A tyrosine at the end of a helix, just ahead of a loop bearing a phenylalanine, marks this site on a YdaS family helix-turn-helix protein from Sutterellaceae. The binder is an antibody Fv. All structures and binding effects here are computed, not measured, and may be mistaken.

The target reads: MELSDYWHSLPLAEKERFAKDCGVSKGHMSNVVYGFRKASAELAIKIEKRSRGLVRREKVAPHVEW

The starting Fv reads: VH: QVQLQQSGAEVKKPGESLKISCKGSGYTFTNYFIGWVRQMPGKGLEWMGIIQPEESLTRYSPSFQGQVTISADKSISTAYMQWSSLKASDTAMYYCARADDDYVVPGSKNPAGQFQIWGQGTMVTVSS VL: DIQMTQSPSTLSASVGDRVTITCRASQSRGRYLAWYQQKPGKAPKLLIYQATKLLSGVPSRFSGSESGTEFTLTISSLQPDDFATYYCQQRDKAFYTFGQGTKLEIK

Predicted structure:
């Protein structure tokens, strides 16, 4: 599942909680989702964990060697 | 009431510069992206680019990269499009639109970054 | 880059007709496909988002469908207010692409 698909499926309150649980602001997560910022390896791992594996770290941060 | 108010129509000559504006009101301006869309007379809609106003992060359509500058002044809730040297082929209607990513009402889905709120358009005419 | 082909470019129809406008995309990304209506001298109006979901306040005679990379806008019983130009549009992250448009004219 793409990060953007997962993110856009969330209501606002759940977007805020998901970003917080990944250690970033909602705004930073949105910048990653829209491609303005690259996700760090650390953020990509947290996204995979908090999405319960639905969003794979290799898709979030393809620029990282896994 | 959420609105995007664009600057008035422009009549210019080739080679002149121009900066048109799009002012957001009724919402927190920095929470939403602003896109720009061109419509040449009798033609279809063309996406030109988008700005994230909080950090002034921009992306351009490949067709418009290097042709225009998109910017914002978040202190006055305003996005801009600017030409350094207009051409006759720049004659068009220019729209700004808000990308609605976080719109949530009871029983609805978020529109996934689609353009729900549009400015009224700015007609730009470039002729000798 | 998202490539979009919209057809037909012009459609002539009568009040009460069922009409279908088709948009073919280079990828099956229905979550990011939208339909807009535009009348002369007016800004576009969002009708359908996520390929099939009707925006609040849009008449129920409008519907969207998705089959693979083919997307359709259907008007079940055409009304006088529906004569306009229709655009499909798809986005990929911060990049947006509009179809060429379909002008729906009175027959």
């Amino acid at each position: 599942m793409e990060l953007s698909d997962y993110w856009h499926s969330l209501p606002l309150a759940e977007k805020e909680r998901f970003a917080k649980d990944c250690g970033v602001s909602k705004g930073h997560m949105s910048n990653v989702v829209y491609g303005f910022r690259k996700a760090s390896a650390e953020l990509a791992i947290k996204i995979e964990k908090r999405s319960r594996g639905l969003v794979r770290r290799e898709k979030v941060a393809p620029h990282v060697e896994w | 009431q959420v609105q995007l108010q664009q600057s008035g129509a422009e009549v210019k000559k080739p080679g002149e510069s121009l900066k048109i504006s799009c002012k957001g009101s009724g919402y927190t301006f920095t929470n939403y992206f602003i896109g720009w869309v061109r419509q040449m007379p009798g033609k279809g809609l063309e996406w030109m680019g988008i700005i994230q106003p909080e950090e002034s992060l921009t992306r351009y359509s490949p067709s418009f990269q290097g042709q225009v500058t998109i910017s914002a002044d978040k202190s006055i809730s305003t996005a801009y499009m600017q030409w350094s040297s207009l051409k006759a082929s720049d004659t068009a209607m220019y729209y700004c639109a808000r990308a609605d990513d976080d719109y949530v009402v009871p029983g609805s889905k978020n529109p996934a970054g689609q353009f729900q709120i549009w400015g009224q358009g700015t007609m730009v005419t470039v002729s000798s | 880059d998202i490539q979009m082909t919209q057809s037909p470019s012009t459609l002539s129809a009568s009040v009460g007709d069922r009409v279908t406008i088709t948009c073919r995309a280079s990828q099956s990304r229905g979550r990011y496909l939208a339909w807009y209506q535009q009348k002369p001298g007016k800004a576009p109006k969002l009708l359908i988002y996520q390929a099939t979901k009707l925006l609040s306040g849009v008449p129920s005679r409008f519907s969207g469908s998705e089959s693979g990379t083919e997307f359709t806008l259907t008007i079940s019983s055409l009304q006088p207010d529906d004569f306009a130009t229709y655009y499909c549009q798809q986005r990929d992250k911060a990049f947006y692409t509009f179809g060429q448009g379909t002008k729906l004219e009175i027959k």

Numbering runs sequentially along each chain. Binder residues carry VH or VL, and all others belong to the target. Each mutant is built on and compared with the template, the best design so far.

Is the mutant with VH Glu55Gly, VH Arg59Thr and VL Tyr32Ile predicted to be beneficial, detrimental or neutral? Strongly detrimental. In the template's CDR-H2, VH Glu55 hydrogen-bonds to Asn31 and forms a salt bridge with Arg37, while VH Arg59 bonds to the Gly35 backbone and lies against Phe36. In CDR-L1, VL Tyr32 bonds to Ser4 and Asp5 and rests on His8. The mutant cannot be placed reliably, plausibly because its smaller side chains abandon all three attachments.

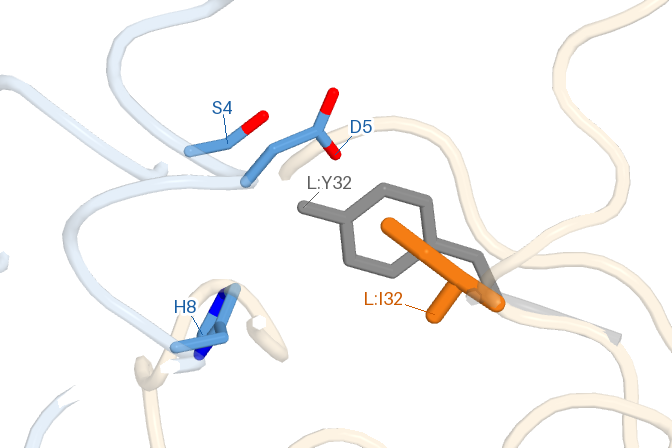
VL Tyr32Ile is laid onto the template's pose near Ser4, Asp5 and His8, with the old side chain gray, the new one orange and target residues blue. Each close-up shows one of several predicted models, with close polar atoms joined by dashes; the text goes by what most predictions agree on, which may be fewer bonds.

Do VH Asp102Asn and VH Ser108Glu, both in CDR-H3, leave the predicted affinity intact? It actually rises sharply. Neutral asparagine gives up the aspartate's salt bridges to Lys15 and Lys26 but still packs against Leu12. VH residue 108 has no lasting contact before or after, and VH Asp101 gains a hydrogen bond to Tyr34. The loop may settle better, though the contacts hardly explain so large a gain. This mutant becomes the template.

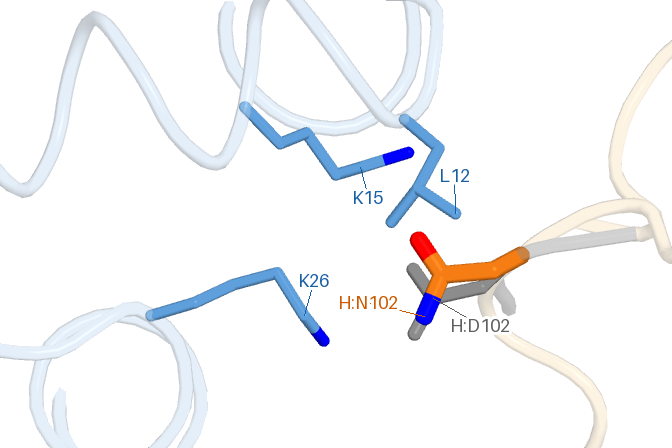
VH Asp102Asn is shown with Leu12, Lys15 and Lys26.

Would VH Phe33Tyr and VH Gln52Glu compromise the modelled hold on the target? Unlikely; the hold probably tightens. In CDR-H1, tyrosine keeps the ring's packing against Tyr34 and Phe36 and adds hydrogen bonds to Ser30 and Asn31, including their backbones. In CDR-H2, VH residue 52 loses its bond to Asn31 and its contact with Phe36, and VL Tyr32 eases off Ser4. The added hydroxyl is the likelier source of the gain, although it is not tested alone. Both mutations are carried forward.

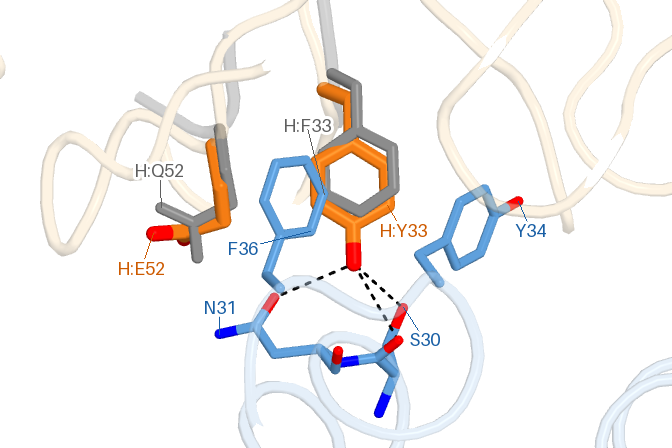
VH Phe33Tyr and VH Gln52Glu appear with Ser30, Asn31, Tyr34 and Phe36.

With VH Tyr103Thr, VH Lys109Ser and VL Lys93Gly, is the binder expected to become less sticky? No, about equally sticky. In CDR-H3, threonine loses the tyrosine's contact with Pro11, and VH residue 109 has no regular partner either way. In CDR-L3, glycine only grazes Tyr34, where lysine packed against it. These contacts seem dispensable, and the template stays.

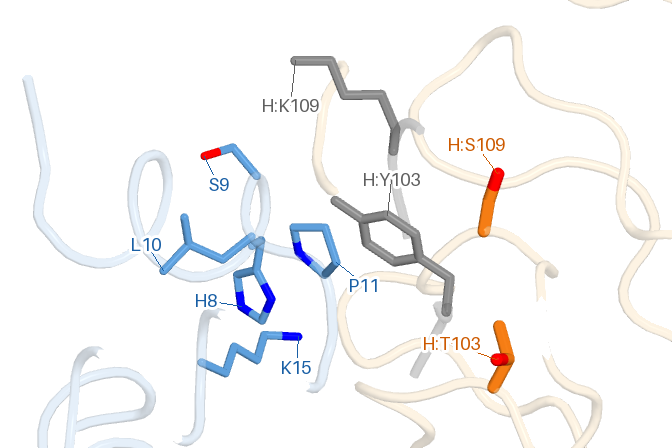
VH Tyr103Thr and VH Lys109Ser are drawn with His8, Ser9, Leu10, Pro11 and Lys15.

Are VL Arg29Tyr and VL Arg91Asn bad news for predicted binding? Yes, it suffers badly. VL Arg29 in CDR-L1 only brushes Asp5, so tyrosine has little to lose there. VL Arg91 in CDR-L3, however, hydrogen-bonds to His8 and packs against Tyr34, and asparagine keeps neither contact. Arginine's reach across two target helices is probably what is missed, despite a new touch between VH Glu52 and Asn31.

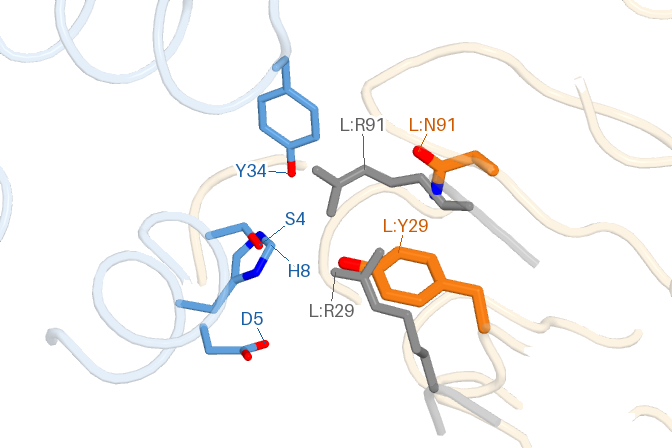
VL Arg91Asn and VL Arg29Tyr are shown with Ser4, Asp5, His8 and Tyr34.

Are VH Tyr103Thr and VL Lys93Gly, without the serine mutation, harmful or helpful to the modelled complex? Neither; they are roughly neutral. Threonine trades packing on Pro11 for a faint contact with Leu12, and glycine again skims Tyr34. Neither original side chain appears essential, and the template is unchanged.

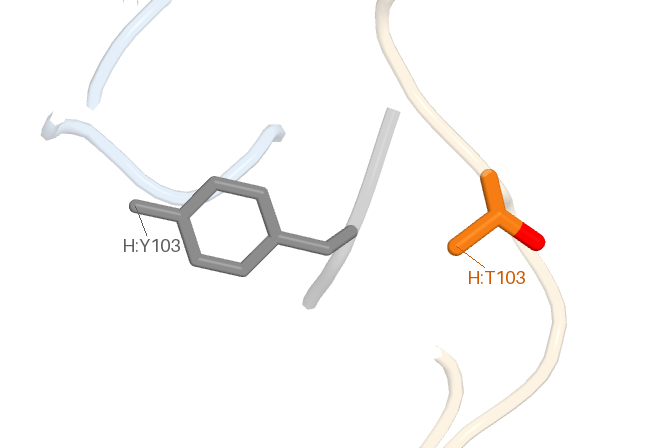
VH Tyr103Thr is shown with the old binder laid onto the new pose and no target residue near enough to draw.

Which prediction fits VH Glu55Asp, VH Tyr103Ala and VH Val104Ile: beneficial, detrimental or neutral? Detrimental, by a wide margin. The pose shifts, and aspartate pairs with Lys26 in place of the glutamate's partners, Asn31 and Arg37. Alanine nearly leaves Pro11, which the neighboring isoleucine now contacts. VH Tyr33 loses hydrogen bonds to Ser30 and Asn31, and new contacts elsewhere fail to compensate. Since VH Tyr103 was replaceable earlier, the shortened acid is a reasonable suspect, though isoleucine could also drive the shift.

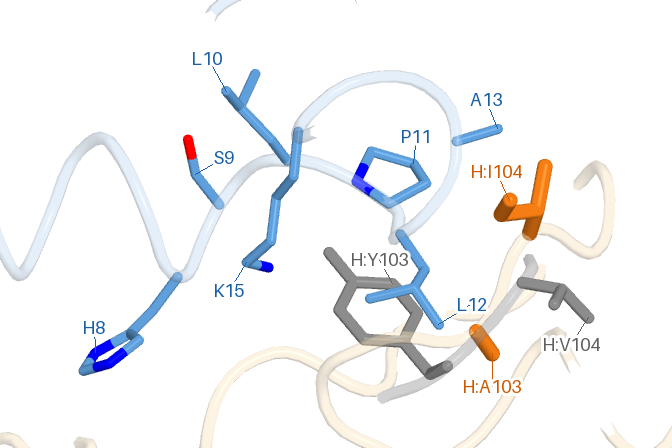
VH Tyr103Ala and VH Val104Ile appear with the target stretch from His8 to Ala13 and with Lys15.

Does computed affinity survive VH Tyr33Phe and VH Ala112Thr? No, it drops steeply. Phenylalanine still packs against Tyr34 and Phe36 but has no hydroxyl for Ser30 and Asn31. In CDR-H3, threonine makes only slight contact with His8, much as alanine did. Yet VH Asp101 and VH Asn110 lose their bonds to His8, and VL Tyr32 swaps a bond to Ser4 for one to His8. The branched threonine may disturb this corner, adding to the cost of the missing hydroxyl.

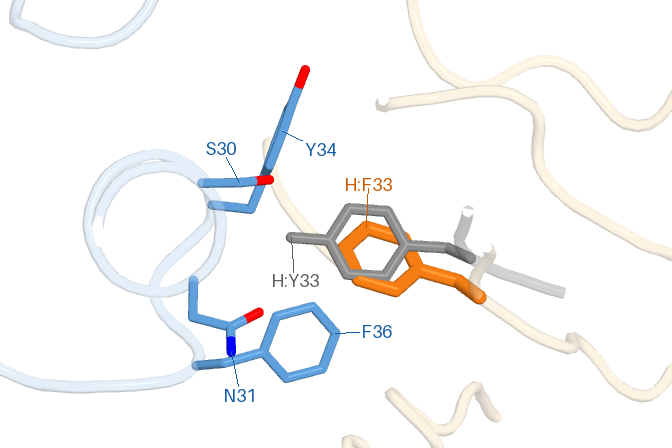
VH Tyr33Phe is drawn with Ser30, Asn31, Tyr34 and Phe36.

Would VH Tyr33Phe paired with VH Tyr103Asp loosen the predicted hold? Yes, it likely would. The bonds to Ser30 and Asn31 vanish again, and aspartate only grazes Pro11 and Leu12. Extra packing on Tyr34 by VH Asp101 and VL Ala94 does not make up for it. Two losses sharing the phenylalanine strengthen the case for the hydroxyl.

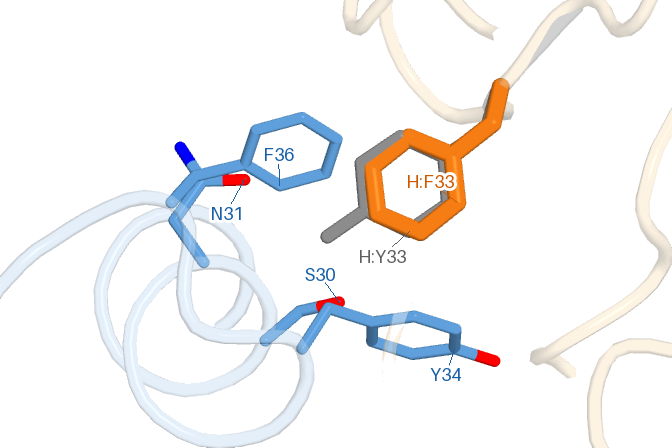
This mutant's VH Tyr33Phe is shown among Ser30, Asn31, Tyr34 and Phe36.

Do VH Asp101Gln and VL Tyr96Trp make the binder less sticky in the model? Yes, far less. In CDR-H3, glutamine loses the hydrogen bond that aspartate makes to His8 and finds no stable replacement. In CDR-L3, tryptophan packs against Tyr34, which tyrosine only skimmed, and several contacts form elsewhere. More contact is evidently not enough: the short acid may be needed, or the larger ring may crowd the site.

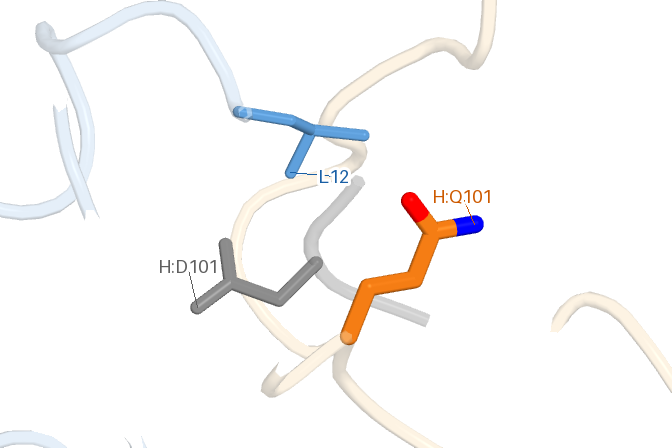
VH Asp101Gln is shown near Leu12, with the old binder laid onto the new pose.

Do VL Arg91Leu and VL Ala94Val spell trouble for predicted binding? Yes, serious trouble. Leucine cannot hydrogen-bond to His8 and scarcely reaches Tyr34. Valine, also in CDR-L3, keeps alanine's backbone bond to Tyr34 and its contact with Phe36, and adds packing on Tyr34. VH Glu55 also loses its bond to Asn31. With valine's contacts preserved, the missing arginine is the likelier cause.

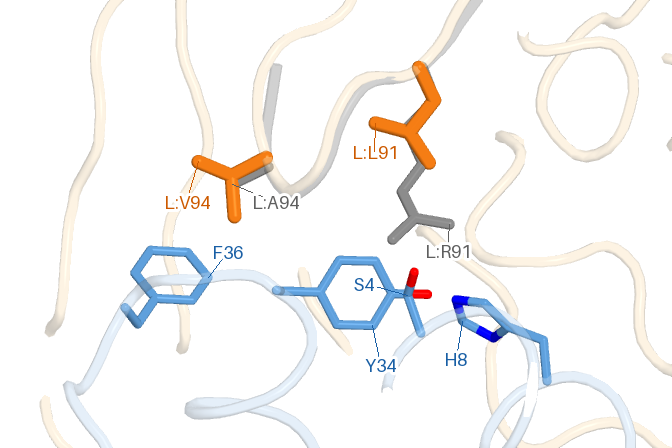
VL Ala94Val and VL Arg91Leu appear with Ser4, His8, Tyr34 and Phe36.

Are VH Pro111Leu, VL Arg29Lys and VL Lys93Gly expected to harm or help the complex? They help. VH residue 111 in CDR-H3 has no persistent contact in either form, VL residue 29 loses its faint touch on Asp5, and glycine mostly withdraws from Tyr34. Elsewhere, VH Glu108 gains a bond to the Leu12 backbone and VH Asp101 packs on Tyr34, while the bonds from VH Glu55 to Asn31 and VH Asp101 to His8 disappear. Removing proline may let the loop rearrange, but the gain belongs to the trio, which enters the template.

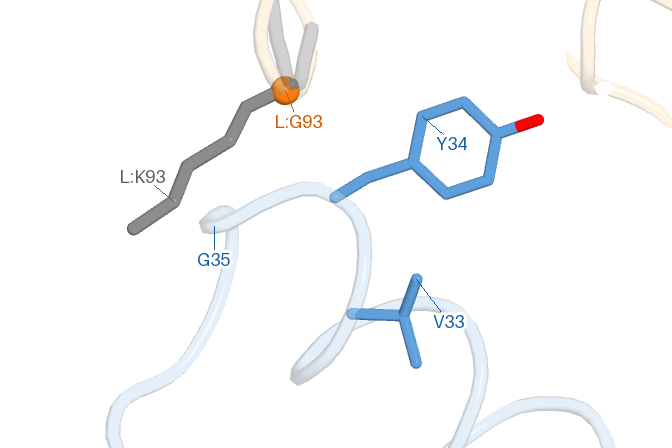
VL Lys93Gly is drawn with Val33, Tyr34 and Gly35.

Should VH Asp101Gly with VL Arg91Ser be labelled beneficial, detrimental or neutral for predicted binding? Severely detrimental. In the template, the aspartate bonds to and packs against Tyr34, while the arginine bonds to His8 and packs against both His8 and Tyr34. The mutant yields no trustworthy pose, probably because glycine and serine are too small to fill this central region.

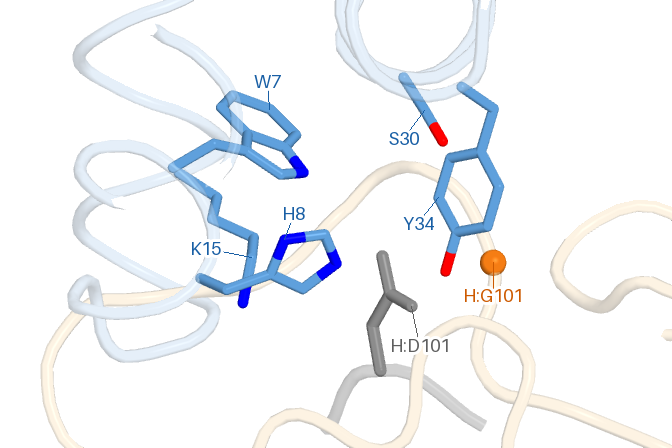
VH Asp101Gly is laid onto the template's pose with Trp7, His8, Lys15, Ser30 and Tyr34.

Is modelled affinity preserved with VH Tyr33Val and VL Tyr32Ser? No, it falls heavily, and the model finds no dependable placement. Valine lacks both the ring that meets Tyr34 and Phe36 and the hydroxyl that bonds to Ser30 and Asn31. Serine keeps a hydroxyl, but presumably cannot carry it to Ser4 and Asp5 or cover His8.

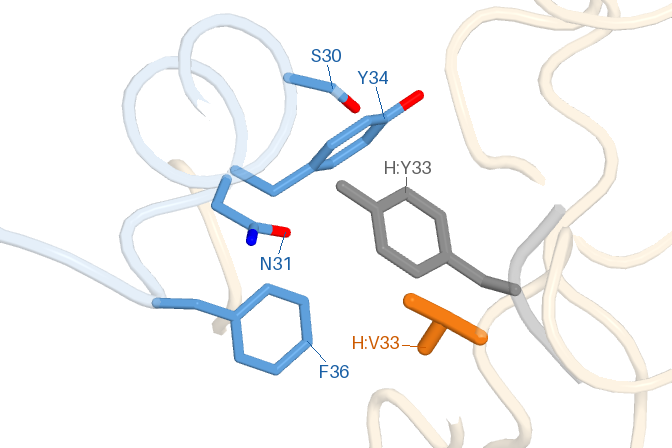
VH Tyr33Val is shown with Ser30, Asn31, Tyr34 and Phe36.

Would VH Tyr33Ser, VH Thr58Ile and VH Ala112His weaken the computed grip? Very likely, and greatly. No convincing pose emerges, so the new contacts are unknown. Serine probably falls short of the tyrosine's partners, and histidine may crowd His8, against which alanine packs. VH Thr58 in CDR-H2 only brushes Phe36, making it the less obvious cause.

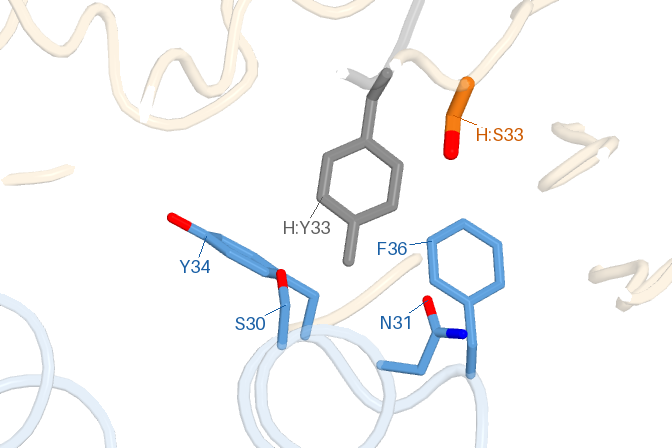
VH Tyr33Ser appears with Ser30, Asn31, Tyr34 and Phe36.

With VL Arg31Ile and VL Tyr32Phe in CDR-L1, does predicted stickiness decline? Yes, markedly. Isoleucine still touches Asp5 but loses arginine's salt bridge. Phenylalanine packs against Ser4 and His8 but loses tyrosine's hydrogen bonds to Ser4 and Asp5. VL Lys29 picks up a salt bridge to Asp5, while VH Asn102 and VH Glu108 lose bonds to Lys15 and Leu12. This polar patch seems to need more than nonpolar packing.

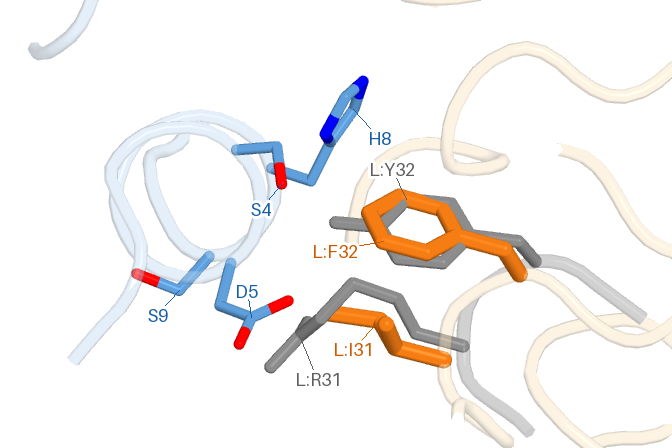
VL Tyr32Phe and VL Arg31Ile are drawn with Ser4, Asp5, His8 and Ser9.

The best design overall carries VH Phe33Tyr, Gln52Glu, Asp102Asn, Ser108Glu and Pro111Leu, with VL Arg29Lys and Lys93Gly. It is predicted to bind far better than the start, and its interface is modelled with confidence.

Its sequence reads: VH: QVQLQQSGAEVKKPGESLKISCKGSGYTFTNYYIGWVRQMPGKGLEWMGIIEPEESLTRYSPSFQGQVTISADKSISTAYMQWSSLKASDTAMYYCARADDNYVVPGEKNLAGQFQIWGQGTMVTVSS VL: DIQMTQSPSTLSASVGDRVTITCRASQSKGRYLAWYQQKPGKAPKLLIYQATKLLSGVPSRFSGSESGTEFTLTISSLQPDDFATYYCQQRDGAFYTFGQGTKLEIK

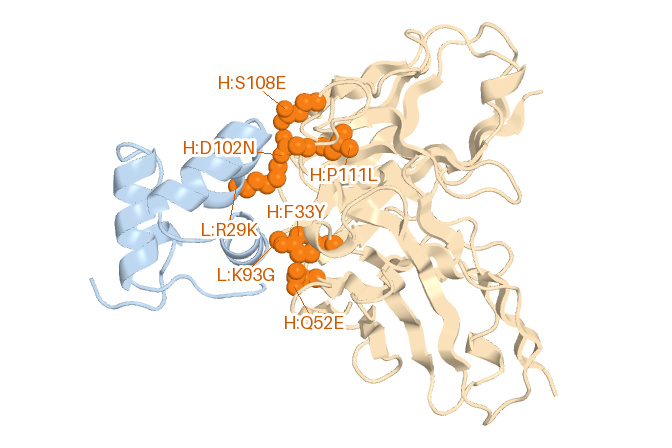
The final complex shows the target in pale blue, the binder in pale orange and side chains that differ from the start as orange spheres.

The predictions favor a binder that surrounds Tyr34 and Phe36 while satisfying nearby polar groups. Tyrosine suits VH 33, packing on both rings and bonding to Ser30 and Asn31. Arginine at VL 91 spans His8 and Tyr34, with a short acid at VH 101 also meeting Tyr34. Arginine at VL 31 and tyrosine at VL 32 serve Ser4, Asp5 and His8. Along the target loop, VH Glu55 pairs with Arg37, VH Arg59 bonds to Gly35, and VH Leu57 and VL Ala94 pack against Phe36. Beside Leu12, the favored combination is asparagine at VH 102 with glutamate at VH 108.

VH 103, VH 109 and VL 93 appear to tolerate smaller residues. The predictions disfavor removing either key tyrosine's hydroxyl, shortening VL Arg91 or VH Glu55, replacing VH Asp101 and enlarging VH Ala112, though each of these is seen only alongside other mutations.